# Antibody Fv variants against a Weeksellaceae YopX domain protein

The target is a YopX protein domain-containing protein from Weeksellaceae.

Target sequence: MKTIGYYRLRNKNKVEGFAKEIDGVTYFKGYNEFSWHENALQFDTIDIGIDILDKRNRRLFTNDIVLYKVSKKPFLRTGFVVYEPKLKEFGIVDQQSFHFTPFYVEGLCLFDHDKLEVISHLFTKKEKTK

Starting Fv, numbered sequentially along each chain: VH: QVQLVQSGAEVKKPGASVKVSCKGSGYTSSLDGSHWVRQAPGQRLEWIGEILLLLGITRYNQKFKGRVTLTVDISASTAYMELSSLRSEDTAVYYCARSSRERRAMEIWGQGTLVTVSS VL: DVVMTQSPLSLPVTPGEPASISCRSSQSLVDDDGNNKLNWYLQKPGQSPQLLIYGASNRFSGVPDRFSGSGSGTDFTLKISRVEAEDVGVYYCMQGLDGPDTFGQGTKVEIK

Predicted starting complex, target first:
Amino acid sequence: MKTIGYYRLRNKNKVEGFAKEIDGVTYFKGYNEFSWHENALQFDTIDIGIDILDKRNRRLFTNDIVLYKVSKKPFLRTGFVVYEPKLKEFGIVDQQSFHFTPFYVEGLCLFDHDKLEVISHLFTKKEKTK
Amino acid sequence: QVQLVQSGAEVKKPGASVKVSCKGSGYTSSLDGSHWVRQAPGQRLEWIGEILLLLGITRYNQKFKGRVTLTVDISASTAYMELSSLRSEDTAVYYCARSSRERRAMEIWGQGTLVTVSS
Amino acid sequence: DVVMTQSPLSLPVTPGEPASISCRSSQSLVDDDGNNKLNWYLQKPGQSPQLLIYGASNRFSGVPDRFSGSGSGTDFTLKISRVEAEDVGVYYCMQGLDGPDTFGQGTKVEIK
Repeated sequence: MKTIGYYRLRNKNKVEGFAKEIDGVTYFKGYNEFSWHENALQFDTIDIGIDILDKRNRRLFTNDIVLYKVSKKPFLRTGFVVYEPKLKEFGIVDQQSFHFTPFYVEGLCLFDHDKLEVISHLFTKKEKTK
Repeated sequence: QVQLVQSGAEVKKPGASVKVSCKGSGYTSSLDGSHWVRQAPGQRLEWIGEILLLLGITRYNQKFKGRVTLTVDISASTAYMELSSLRSEDTAVYYCARSSRERRAMEIWGQGTLVTVSS
Repeated sequence: DVVMTQSPLSLPVTPGEPASISCRSSQSLVDDDGNNKLNWYLQKPGQSPQLLIYGASNRFSGVPDRFSGSGSGTDFTLKISRVEAEDVGVYYCMQGLDGPDTFGQGTKVEIK
């Protein structure tokens, strides 16, 4: 039984905080807070936490932009974390090709932990470029 | 049996914008995409960009940087391509095409929309 | 950008005879799973393009089995075992591994 869920809570592109659900009870922690509590935050969007950490031990969420490497391939690439409802799987979509790679095949993670790094989010405003 | 139906031909003056629509249904994956491809008279096919139909995430050919915007209206089952600051060189037939996650190939094509840019 | 080079650019054929079209990419089209991200399209006169082959060698649904694709890495071939009158048009190879997606120049197949 999976009794723990993790969520990133946003209003559009602003992270308000996080939630975790343990055995049916939901705890919240606002952006500027240090402790979990039961007082709900106000949000319009959630990102779903994945039971995978990047190389800096940060939890992956949907809509993260990551550097990643598939274990059997030589190159670092950039992609974003998604949930694919048709497959009922989480994975990474490559930013250059939109190729989807699930995190797990037959219980084995396809990505090198030491090469996986959250570098941005799909909801982060892009810097101005010309 | 998905069909892609594009909006009709357009005649524009240089400097104007055009917005081409592409209607079709049957989304089955968040990673199904709508591509846009153009063909100027006598020229090869040229890829413009792709939008993931349910996620709204885009990738563009850098040649069109800043002039093209791809959007989707999910409730209307319609993808749009808007091209701004039109020039005579933008005269072409513009196609939409749908790709699936599984094959990542342009499997279903619209009928094409002729955009003519002339003064 | 990945450059796709086709040869020949013009291919007059006699009905019933074979035809072969070459496509070369400026870099390997093998993805992380070992698949070749090379597709072939046919644009018949006055029509939208249509998919023939995906992943270098897989015939798309409804495509006659006289069409076959082969090759790997940077060199790919489309073959038509017996050309029919309805096969005239411009054939394009296309890569989808690295953005932007890019097409070859096209090969115009016509009945001589």

All structures and binding effects described here are computed predictions, not laboratory measurements.

## 1. Heavy S29D and light D98Q

Heavy S29D with light D98Q gives a predicted gain over the starting design. In CDR-H1, heavy Ser29 hydrogen-bonds to target Glu84, whereas the new aspartate rests against target Lys86 and brings a like charge near Glu84. In CDR-L3, light Asp98 gives up a salt bridge to target Arg77, and the glutamine only grazes target Gln96.

An acid may suit the nearby lysine, but the contacts do not readily explain the gain. Both mutations carry forward into the template, the best design so far.

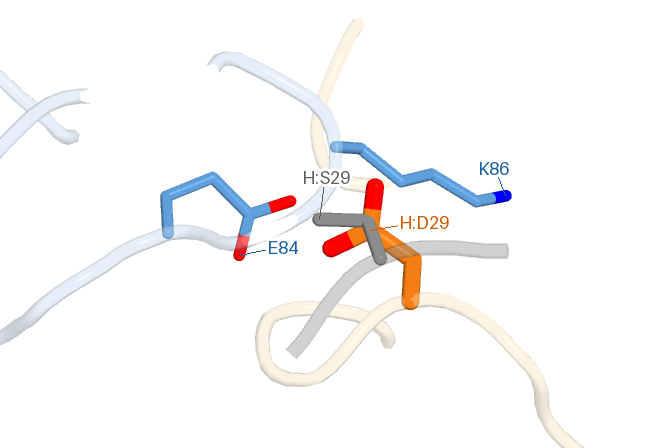
Heavy S29D beside target Glu84 and Lys86, with the old side chain gray, the new one orange and target residues blue. Each close-up shows one of several predicted models, with close polar atoms joined by dashes; the text counts only contacts that most of the models share.

## 2. Light D32Q and G99H

Light D32Q and G99H produce a large predicted loss. In the template, light Asp32 of CDR-L1 lies against target Val70 and Lys73, makes a backbone hydrogen bond to Lys73 and forms a salt bridge with Arg77. Light Gly99 of CDR-L3 just reaches target Gln96.

The variant cannot be placed reliably, so its contacts are unknown. Removing the charge or crowding the glycine position could each be responsible.

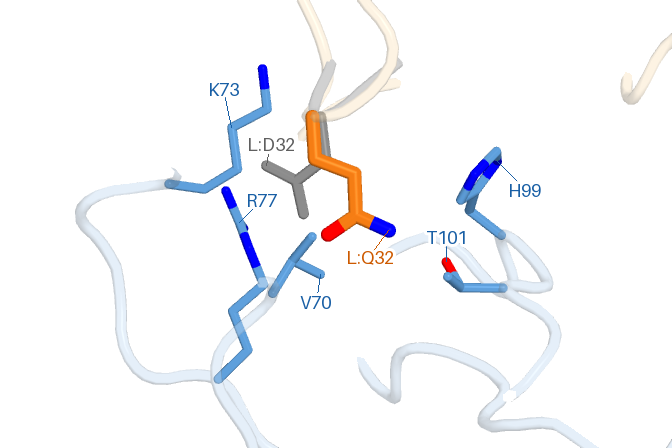
Light D32Q overlaid on the template's pose, near target Val70, Lys73 and Arg77.

## 3. Light D31N

On its own, light D31N is a predicted loss. This CDR-L1 aspartate only brushes target His99, and the asparagine is similarly peripheral to Lys73 and His99. Nearby, however, light Asp32 loses its backbone hydrogen bond to target Lys73, and light Asp33 its bond to His99. Heavy Leu31 also slips off target Glu84. The acid may therefore help position its loop.

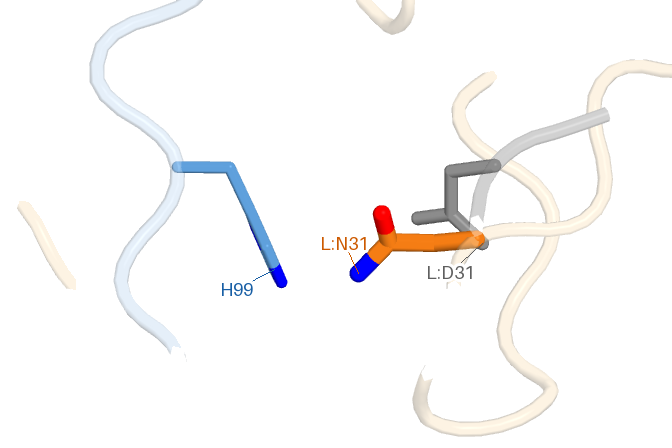
Light D31N next to target His99.

## 4. Light L97K and G99Q

A predicted loss follows from light L97K and G99Q, both in CDR-L3. Light Leu97 skims target Ser97, while the lysine finds no lasting partner. Light Gln99 sits more fully against target Gln96 than glycine does.

CDR-L1 shifts too, gaining contact with target Phe75 and a salt bridge to Lys73 but losing its earlier hydrogen bonds to Lys73 and His99. Heavy Arg59 leaves target Ser97. The added contacts apparently fail to offset those displaced.

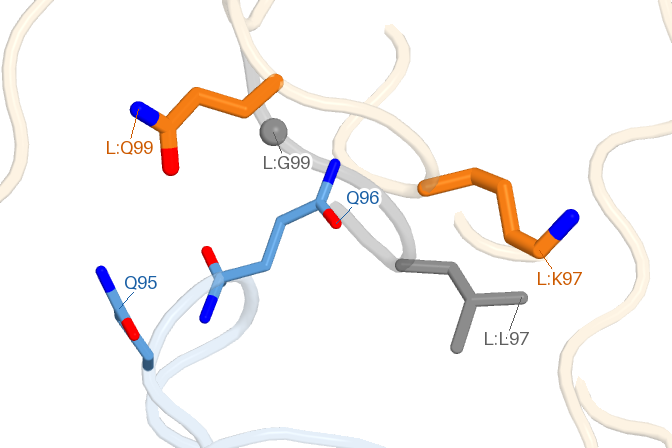
Light L97K and G99Q with target Gln95 and Gln96.

## 5. Heavy R101Y and light Q98E

Pairing heavy R101Y with light Q98E brings a predicted loss. Heavy Arg101 of CDR-H3 lies along target Glu84 and Leu87, forming a salt bridge with the glutamate. Tyrosine meets target Leu87 and Phe100 but cannot supply that charge. Light Glu98 drops the glutamine's faint contact with target Gln96. The missing salt bridge is a plausible cause, though neither mutation is isolated.

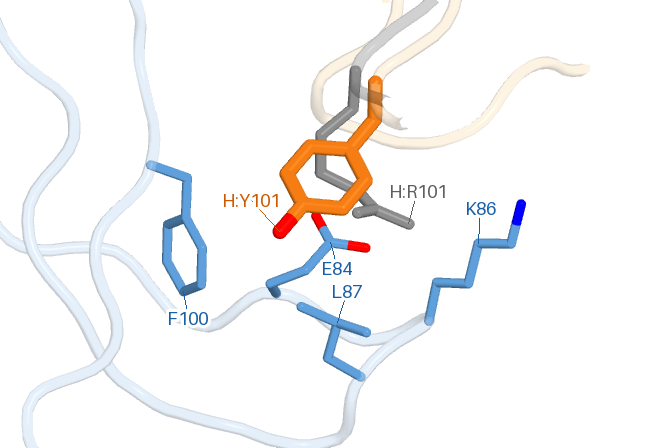
Heavy R101Y among target Glu84, Lys86, Leu87 and Phe100.

## 6. Heavy R59Y and light D32Y

For heavy R59Y with light D32Y, the predicted loss is large. Heavy Arg59 of CDR-H2 stretches across target Gln96, Ser97 and Phe98 and hydrogen-bonds to the Gln96 backbone, a reach that a rigid ring may not reproduce. The light mutation removes the acid paired with target Arg77. No dependable binding geometry emerges, and this variant alone cannot separate the effects.

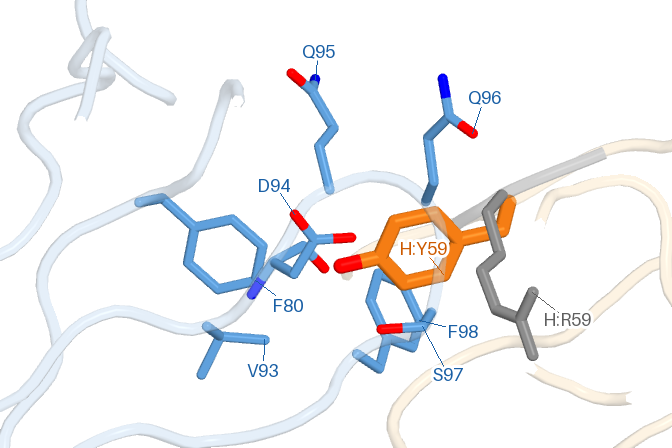
Heavy R59Y superimposed on the template's pose, beside target Gln96, Ser97 and Phe98.

## 7. Heavy E50Y

Heavy E50Y alone causes a large predicted loss. Heavy Glu50 of CDR-H2 sits against target Phe98, and with tyrosine the Fv has no well-defined placement. Although an aromatic partner looks reasonable for phenylalanine, this position may need the glutamate's polarity or slimmer shape.

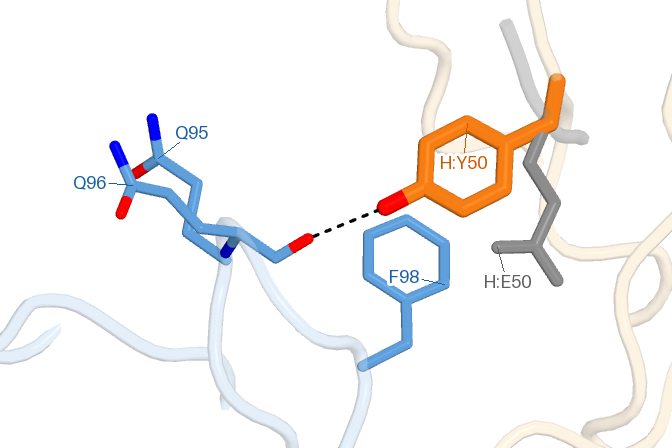
Heavy E50Y near target Gln95, Gln96 and Phe98.

## 8. Heavy L31Y and light D32E

Together, heavy L31Y and light D32E give a large predicted loss. Heavy Leu31 of CDR-H1 nestles against target Glu84, Val93 and Phe100, where tyrosine may be too bulky. Light Glu32 keeps the charge that pairs with target Arg77 but extends it by a carbon. The modelled complex is too uncertain to show which change matters.

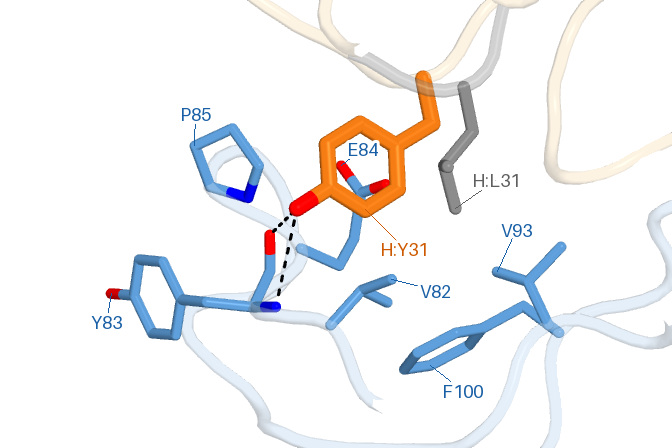
Heavy L31Y with target Val82, Glu84, Val93 and Phe100.

## 9. Heavy S30A and R101G

The variant carrying heavy S30A and R101G shows a predicted loss. Both mutations remove polar partners of target Glu84: the serine's hydrogen bond and the arginine's salt bridge. Alanine only skirts target Tyr83, Glu84 and Pro85, and glycine holds no stable contact. CDR-L1 also loses its hydrogen bonds to target Lys73 and His99, so the cost may extend beyond Glu84.

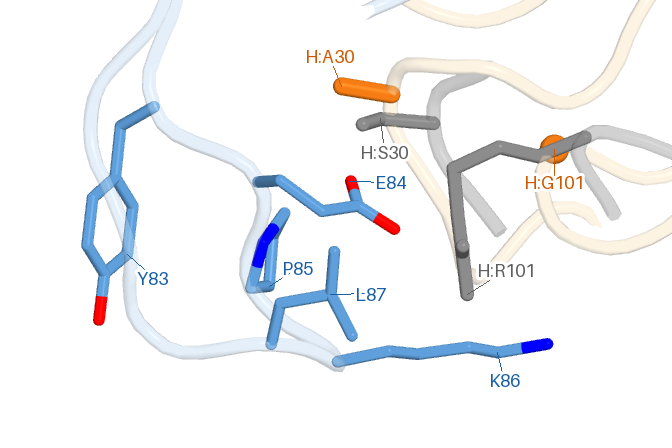
Heavy S30A and R101G along the target stretch from Tyr83 to Leu87.

## 10. Heavy E50L and light D33R

A large predicted loss accompanies heavy E50L and light D33R. Leucine replaces the acid against target Phe98, and arginine replaces the CDR-L1 aspartate that hydrogen-bonds to target His99. No trustworthy pose is available to show new contacts. Lost polarity at heavy position 50 could contribute, as could a positive charge in a loop facing target Lys73 and Arg77.

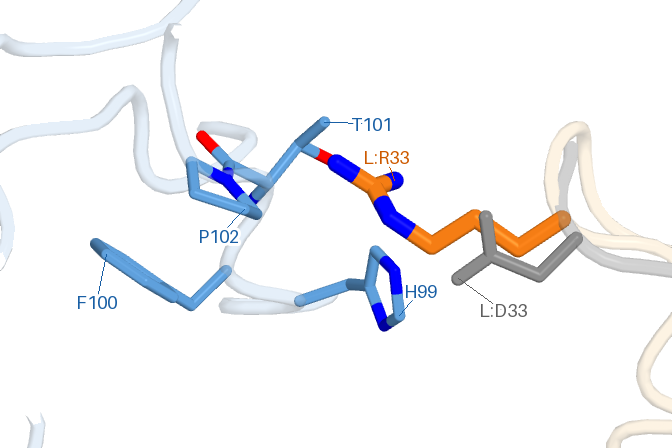
Light D33R laid onto the template's pose, near target His99, Phe100 and Thr101.

## 11. Heavy R101N and R104M

Heavy R101N and R104M, both in CDR-H3, lead to a predicted loss. Heavy Asn101 exchanges the salt bridge to target Glu84 for a hydrogen bond to the Phe98 backbone. Heavy Met104 leans on target His99 instead of bonding to the Ser97 backbone, and light Asp33 loses its bond to His99. Neutralizing both arginines may cost more than the new contacts return.

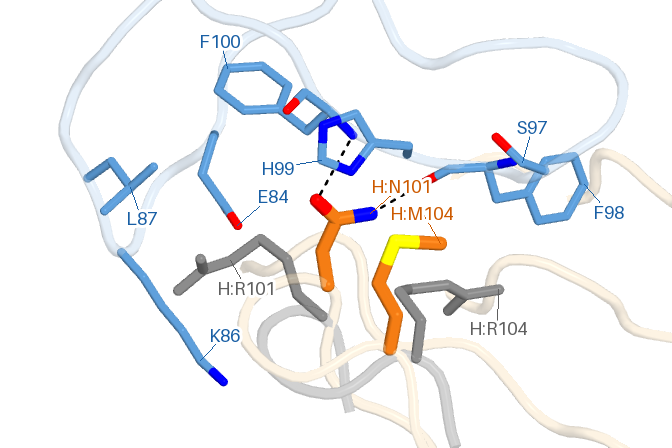
Heavy R101N and R104M with target Glu84, Ser97, Phe98 and His99.

## 12. Light D32Y

Light D32Y by itself yields a predicted gain and enters the template. Tyrosine keeps contact with target Val70 and Lys73 and lies against Arg77, without the aspartate's salt bridge or backbone hydrogen bond. A broad ring plausibly suits the valine and the long stems of these basic residues. This result points to heavy R59Y, alone or through the pairing, as the liability in variant 6.

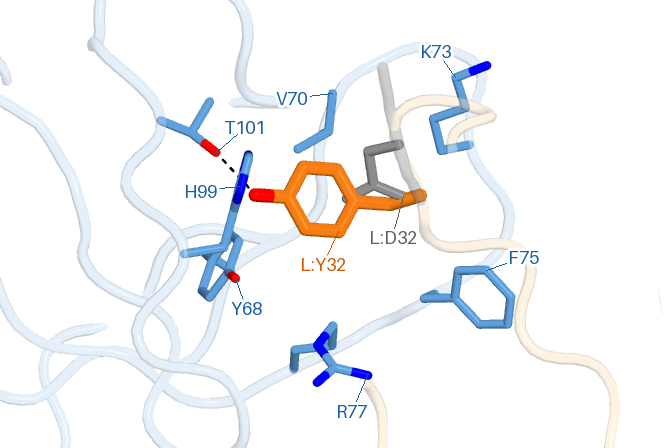
Light D32Y among target Val70, Lys73, Phe75 and Arg77.

## 13. Heavy R104H and light K37S

Combining heavy R104H and light K37S brings a predicted gain, and both join the template. Heavy Arg104 bonds to the target Ser97 backbone and rests on Phe98 and His99, all of which histidine touches only lightly. In CDR-L1, light Ser37 lacks the lysine's marginal contact with target His99.

The benefit may be indirect, since heavy Arg59 and Arg101 gain hydrogen bonds to the backbones of target Ser97 and Phe98, respectively. In exchange, heavy Arg101 loses its salt bridge to target Glu84, and heavy Asp32 brings a like charge near that glutamate. Heavy Leu31 also leaves target Phe100, and heavy Arg59 no longer lies against target Gln96.

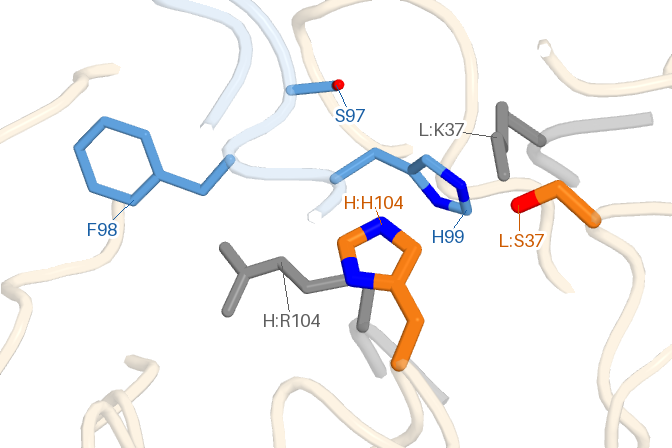
Heavy R104H and light K37S beside target Ser97, Phe98 and His99.

## 14. Heavy L31F and S100N

With heavy L31F and S100N, the result is a large predicted loss. Heavy Leu31 contacts target Val82 and Glu84 and makes a backbone hydrogen bond to the latter. Phenylalanine spreads across target Val82 to Pro85 but lacks that bond. In CDR-H3, heavy Asn100 loses the serine's slight contact with target Lys86.

Heavy Asp32 is no longer close to target Glu84, yet that relief does not rescue the variant. The ring may displace CDR-H1, although the asparagine could also contribute.

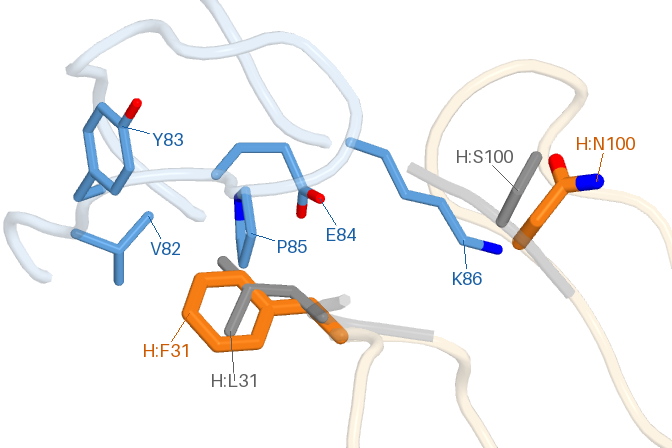
Heavy L31F and S100N along the target stretch from Val82 to Lys86.

## The resulting design and what the predictions favor

Variant 13 is the best overall, carrying heavy S29D and R104H with light D32Y, K37S and D98Q. It is a large predicted gain over the start, with moderate confidence in its modelled interface.

Final sequence: VH: QVQLVQSGAEVKKPGASVKVSCKGSGYTDSLDGSHWVRQAPGQRLEWIGEILLLLGITRYNQKFKGRVTLTVDISASTAYMELSSLRSEDTAVYYCARSSRERHAMEIWGQGTLVTVSS VL: DVVMTQSPLSLPVTPGEPASISCRSSQSLVDYDGNNSLNWYLQKPGQSPQLLIYGASNRFSGVPDRFSGSGSGTDFTLKISRVEAEDVGVYYCMQGLQGPDTFGQGTKVEIK

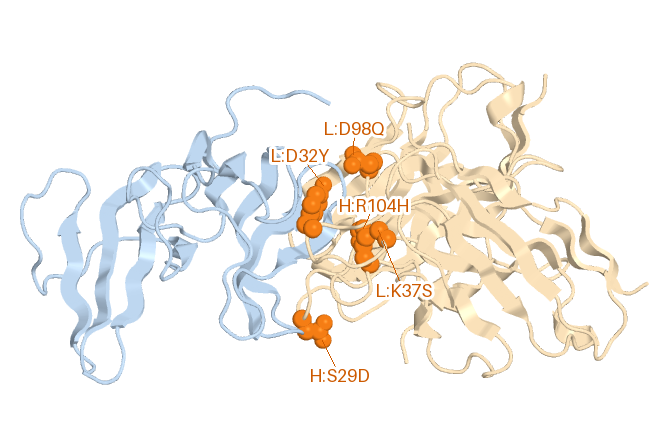
The whole final complex, with the target pale blue, the binder pale orange and side chains that differ from the start as orange spheres.

The predictions favor a CDR-H2 built around target Phe98. Aliphatic heavy Leu52 and Ile57 cover target Phe80 and Phe98, with heavy Glu50 alongside. The long hydrogen-bond donors heavy Arg59 and Arg101 reach the target backbone from Gln96 to Phe98, while heavy Leu31 supplies a medium-sized hydrophobic group beside target Val82 and Glu84.

On the light chain, they favor Tyr32, which lies against target Val70, Lys73 and Arg77 and hydrogen-bonds to Arg77 in the final model. They also favor an acid at light position 31, beside target His99. Salt bridges to target Arg77 and Glu84 appear dispensable.

The clearest mutations to avoid are heavy E50Y and light D31N. On the weaker evidence of paired mutations, the predictions also disfavor aromatic rings at heavy positions 31 and 59, replacing heavy Arg101, enlarging light Gly99 and reversing the charge of light Asp33.